User: My target is an archaeal PIN domain-containing protein: MEEILYDTNILIDLLKQNTENIKGYTTALNIVEYPKILKIKQLNIIYPTPRDYKTAITISKNLYKKGKPVPAIDIITAAIAINRKLTLLTKNIHFKYIKEVEEKLQLKLIKHSFSIKPS
My starting binder is a nanobody: QVQLQESGGGLVQAGGSLRLSCAVSGSGFLIPAYDWYRQAPGKQRELVASLYLDGSTNYADSVKGRFTITRDNAKNTVYLQMNSLKPEDTAVYYCHALGVSLNPSLKDEEYWGQGTQVTVSS

Predicted structure:
Amino acid sequence: MEEILYDTNILIDLLKQNTENIKGYTTALNIVEYPKILKIKQLNIIYPTPRDYKTAITISKNLYKKGKPVPAIDIITAAIAINRKLTLLTKNIHFKYIKEVEEKLQLKLIKHSFSIKPS
Amino acid sequence: QVQLQESGGGLVQAGGSLRLSCAVSGSGFLIPAYDWYRQAPGKQRELVASLYLDGSTNYADSVKGRFTITRDNAKNTVYLQMNSLKPEDTAVYYCHALGVSLNPSLKDEEYWGQGTQVTVSS
């Protein structure tokens, strides 16, 4: 079974859609960011480990070399996804920059593309 | 899988009003936005209105101030309130959504309703 790590912006959208029974993972950091996530009862909560921070520091070093710094919470989220081989579902473009320096990140980036323009 | 079903179309005199409904059913998807499109005979399908999950909206210039898109979460239904209707609003109106799959092995899919006819007489 393929497993999803939900970023905060996706969980906010799911709550707005009244979808409160989903399978998958989120991080304790995402819950700190948006405590209303706790309304989603079936989510598994991942707490960062020392290994996750080690992976995140490596990613951060590589982002600095490329001149593309991103917020620490996003880097740690990506590190968790990588270390547990989860697919990260997010709207946040910062994860595209992370994937450029860490190809192991399995990323599903949702774009705000709407409709086919009139032909 | 998501299903969209429109209703509320019909004949109306110019200056009148109609409210279109789009009933939404199905599961396993996140739907970031709902859209209404329309297509007049011999013309290209055009975007009329969009409603995003954050409540923001976008309207075609030709309908701004006259049309309002809303959603009732309890009924899982999207509406298009059409006021001050003009003969040029005559078209088939379509409900549309992009479904983002919550299963990473499945592709995102576009969903269209069957359409509902709106005819505005002089």
Where is the site?

Model: It spans the target's helical residues from Ile10 to Gln17, strand residues including Ile4, Leu89 and Lys108, and loop residues including Lys91, Ile110 and His112. Numbering runs sequentially along each chain, not by an antibody scheme. All structures and outcomes here are computed predictions, so real binding may differ.

User: Is the Y52D mutant, in CDR2, predicted to bind worse?

Model: Tyr52 has no reliable contacts, since the starting binder cannot be placed with confidence. No, better. Asp52 grazes target His112 and Ser113, where a small polar group may fit more easily than a ring. This becomes the parent sequence, the base for further edits and comparisons.

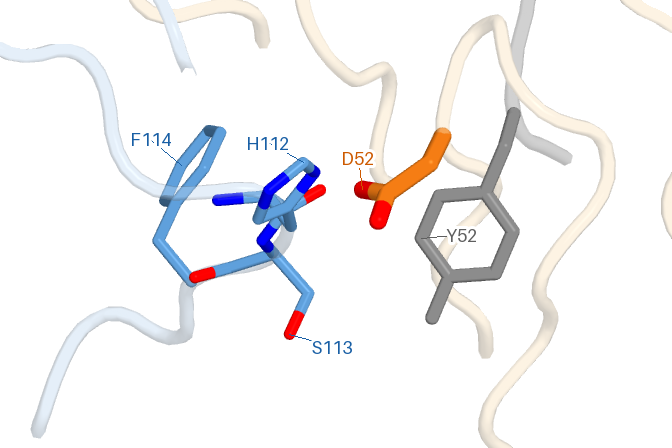
Y52D, with the old side chain gray, the new one orange, and target His112, Ser113 and Phe114 blue. These views use one predicted model apiece and draw its polar contacts as dashes; only those that persist from model to model count as bonds in the text.

User: In CDR3, Pro104 rests against target Glu2 and Ile4. True or false: P104R would outperform the parent sequence.

Model: False, they are predicted to tie. Arg104 finds no lasting partner, but binder Leu106 gains contacts with target Ile4, Leu89 and Lys108, perhaps compensating. Pro104 stays.

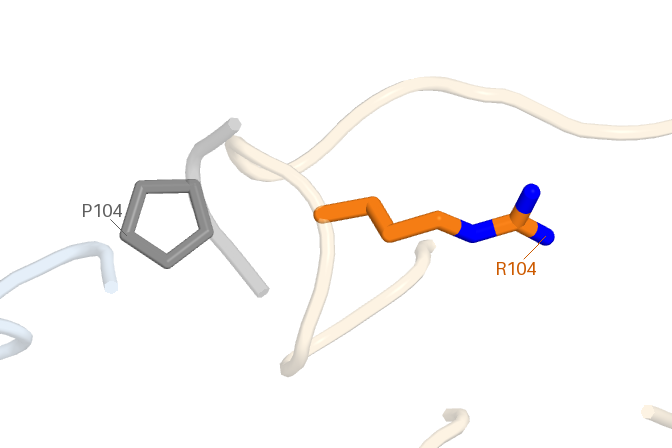
P104R, with the old binder overlaid on the new pose.

User: CDR2's Leu53 lies against target Asp13 and makes a backbone hydrogen bond to Lys16. What's the predicted effect of L53W on binding?

Model: Negative, and strongly so. The binder no longer has a dependable pose, possibly because tryptophan is too bulky here. Leu53 stays.

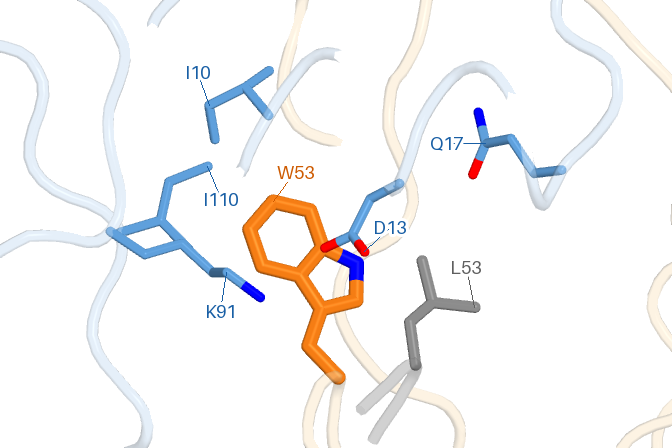
L53W amid target Ile10, Asp13, Gln17, Lys91 and Ile110.

User: Tell me what L53H, replacing that same leucine, does to affinity.

Model: It raises predicted affinity. His53 keeps leucine's contacts and adds packing against target Lys16, while binder Asn76 hydrogen-bonds to target Asn18. A compact polar ring probably suits this polar helix face. The edit is kept.

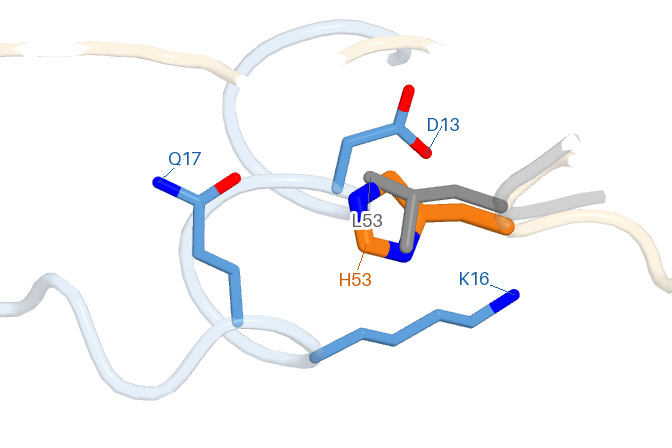
L53H beside target Asp13, Lys16 and Gln17.

User: CDR3's Asp108 forms a salt bridge with target Lys108. Classify binding after D108E as increased, decreased or unchanged.

Model: Increased, in the prediction. Glu108 keeps the bridge, and its longer reach may let the loop settle. Binder Leu106 now meets target Ile4 and Leu89, and binder His53 hydrogen-bonds to target Gln17, though binder Leu30 leaves target Asp13. Glu108 joins the parent sequence.

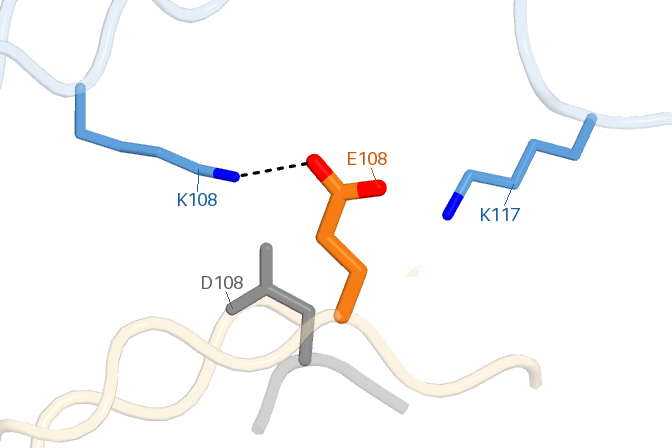
D108E with target Lys108 and Lys117.

User: Neither Ser56 in CDR2 nor Ser105 in CDR3 touches the target consistently. Is the mutant with S56N and S105G going to bind worse?

Model: No, it is expected to bind better. Asn56 brushes target His112, Gly105 makes no stable contact, and binder Asn76 hydrogen-bonds to target Gln17's backbone. Either the longer amide or a more flexible loop could help; their contributions cannot be separated. Both carry forward.

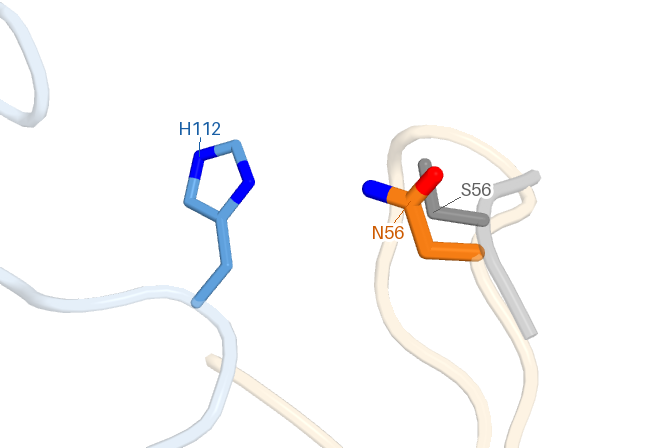
S56N near target His112.

User: Binder His53 packs against target Asp13 and Lys16 and hydrogen-bonds to Gln17. True or false: H53I would outperform the parent sequence.

Model: False, it is predicted to underperform badly. Ile53 still covers the helix, but its side chain cannot hydrogen-bond, which likely matters. Binder Leu30 also loses target Ile110. New contacts, including a salt bridge from binder Asp54 to target Lys16, do not make up for this. His53 stays.

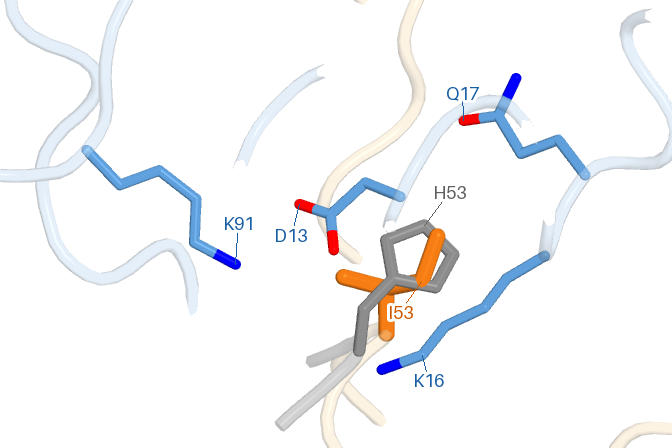
H53I among target Asp13, Lys16, Gln17 and Lys91.

User: Binder Asp52 only grazes target His112. What's the expected effect of D52G on binding?

Model: Negative, by a wide margin. Gly52 has no steady partner, and binder Asp54 loses its salt bridge to target Lys91. Asp52 may position CDR2 despite touching so little, and it is retained.

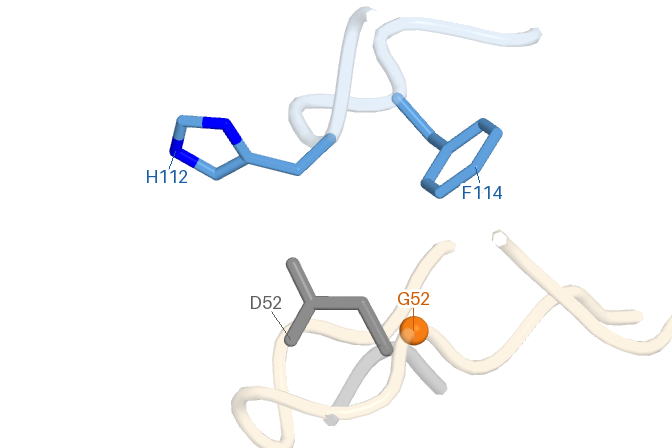
D52G near target His112 and Phe114.

User: Tell me what D52N with L106T does to affinity.

Model: Binder Asp52 skims target His112, while CDR3's Leu106 nestles against target Ile4, Leu89 and Lys108. The pair lowers predicted affinity sharply. Asn52 hydrogen-bonds to His112, but Thr106 scarcely reaches Lys108, and binder Glu108 loses its salt bridge. Lost hydrophobic packing is a plausible cause, though removing Asp52's charge could contribute. Neither edit is kept.

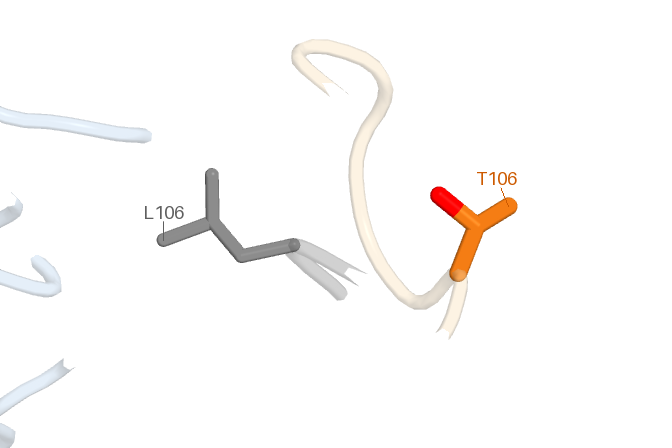
L106T, with the old binder superimposed on the new pose.

User: CDR2's Asn58 leans on target Ile116. Classify the effect of N58G on binding.

Model: Essentially unchanged, as modelled. Glycine lightly touches target Phe114 and Ile116, suggesting that the asparagine's packing adds little. The parent sequence stands.

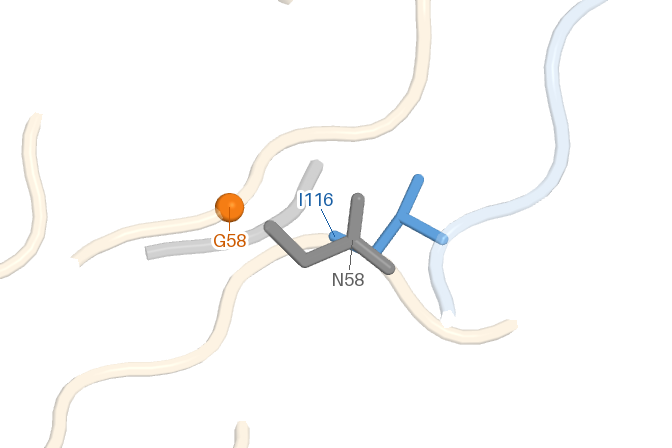
N58G beside target Ile116.

User: CDR3's Leu98 has no consistent target contact. Is the L98I mutant going to bind worse?

Model: No, about equally, by prediction. Ile98 just reaches target Ser115, so this looks like a conservative swap at the rim. Leu98 stays.

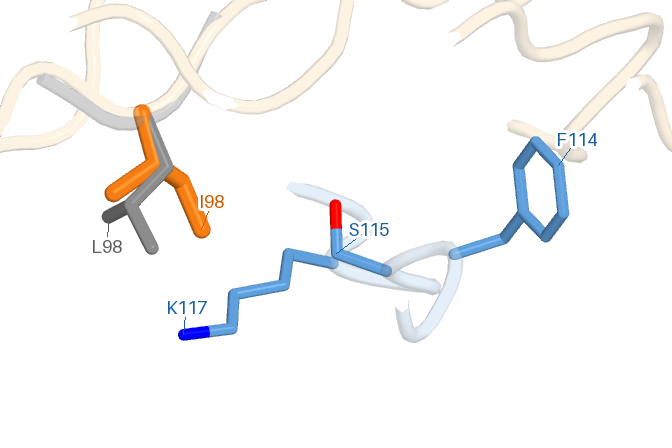
L98I with target Phe114, Ser115 and Lys117.

User: True or false: H53W with D54S would outperform the parent sequence.

Model: Binder His53 hydrogen-bonds to target Gln17, and binder Asp54 pairs with target Lys91, close to the like-charged Asp13. False, predicted binding is far worse. Trp53 packs along the helix without the Gln17 bond, Ser54 hardly touches Lys91, and framework Arg71 loses its bond to target Lys16's backbone. Either edit could be responsible, and both are dropped.

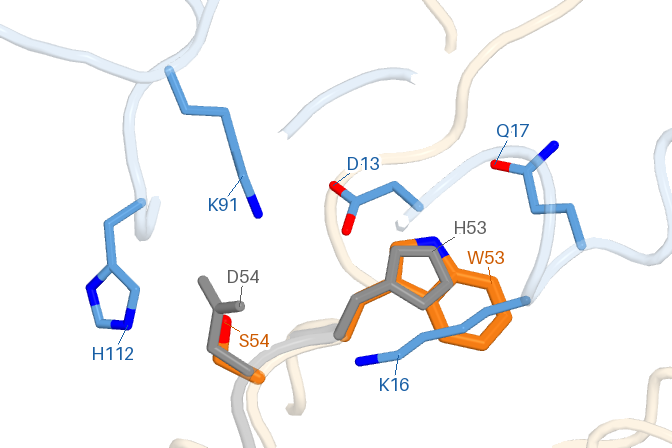
H53W and D54S among target Asp13, Lys16, Gln17, Lys91 and His112.

User: H53L turns that Gln17-bonded histidine back into leucine. Its effect on binding?

Model: Negative, with a large predicted loss. Leu53 keeps the target Asp13 contact and the backbone bond to Lys16, but gives up the Lys16 packing and Gln17 bond. This again suggests that histidine's polar ring matters, and His53 remains.

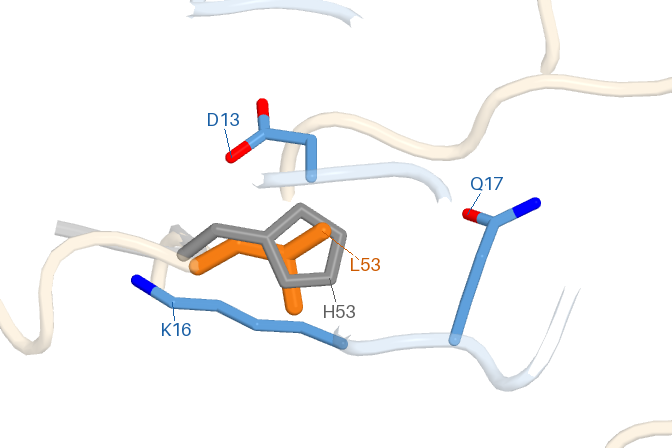
H53L against target Asp13, Lys16 and Gln17.

User: Tell me what D54N does to affinity, given binder Asp54's place between target Lys91 and Asp13.

Model: It greatly lowers computed affinity. Asn54 holds no stable contact, and binder His53 shifts from target Asp13 and Lys16 toward Lys91, Lys111 and His112. The salt bridge seems to anchor CDR2, outweighing any repulsion from Asp13. Asp54 stays.

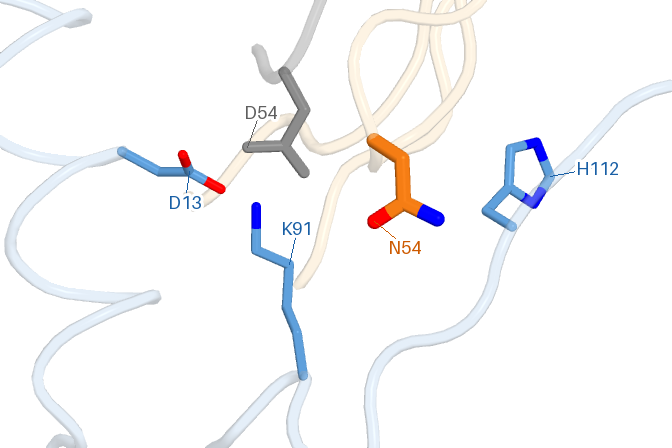
D54N with target Asp13, Lys91 and His112.

User: N58A replaces the binder asparagine resting on target Ile116. Is binding increased, decreased or unchanged?

Model: Predicted to be about unchanged. Ala58 sits against target Phe114 instead. As with glycine, binder Asn76 loses its bond to target Gln17's backbone at no evident cost, so that bond looks dispensable. Asn58 stays.

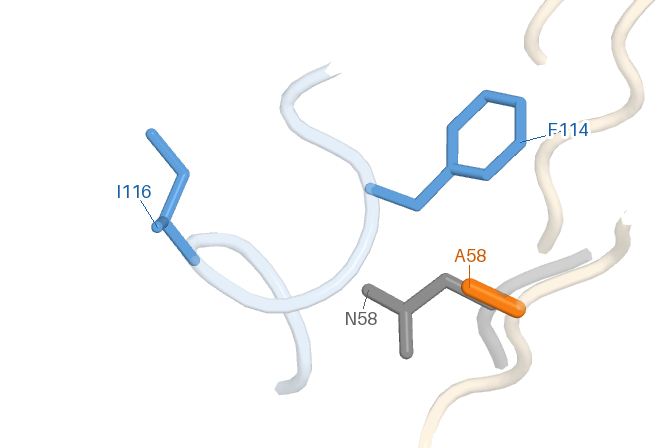
N58A beside target Phe114 and Ile116.

User: CDR3's Asn103 lightly touches target Ile4. Is the N103T mutant going to bind worse?

Model: No, better, according to the prediction. Thr103 touches Ile4 just as lightly, so the contacts don't explain the gain. Its branched side chain might steady the loop. The edit is kept.

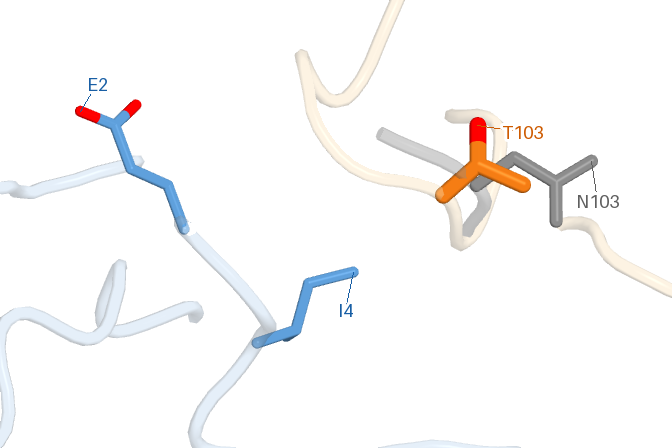
N103T near target Glu2 and Ile4.

User: Which design comes out best overall?

Model: The one carrying Y52D, L53H, S56N, N103T, S105G and D108E. It has a confidently modelled interface and is predicted to bind far better than the start: QVQLQESGGGLVQAGGSLRLSCAVSGSGFLIPAYDWYRQAPGKQRELVASLDHDGNTNYADSVKGRFTITRDNAKNTVYLQMNSLKPEDTAVYYCHALGVSLTPGLKEEEYWGQGTQVTVSS

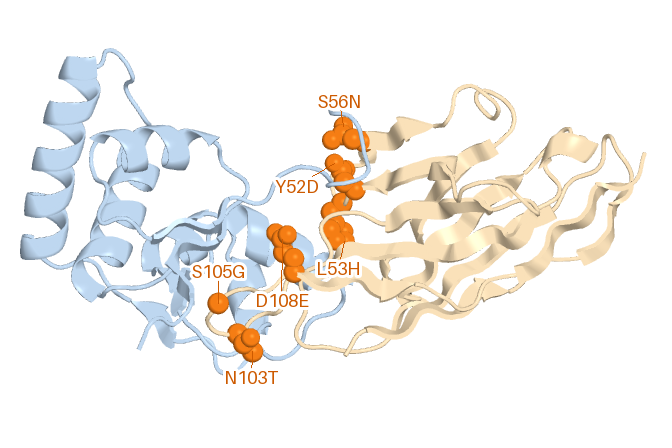
The final complex, with the target pale blue, the binder pale orange and the changed side chains as orange spheres.

User: What does this target want from a binder?

Model: The predictions favor a polar CDR2. Histidine at 53 packs on the target helix and hydrogen-bonds to Gln17, and a negative charge at 54 pairs with target Lys91. Binder Asp52 and Asn56 both hydrogen-bond to target His112 in the final model.

In CDR3, they favor glutamate at 108 for target Lys108, threonine at 103, and probably a sizeable hydrophobic residue at 106 for target Ile4 and Leu89. Binder Leu30 covers target Ile10, Leu14 and Ile110, and binder Leu102 also meets Leu14, though no edit tests these two.

Binder positions 58, 98 and 104 tolerate the substitutions tried. The predictions argue against leucine, isoleucine or tryptophan at 53, glycine or tyrosine at 52, and neutralizing Asp54 merely because a like charge sits nearby.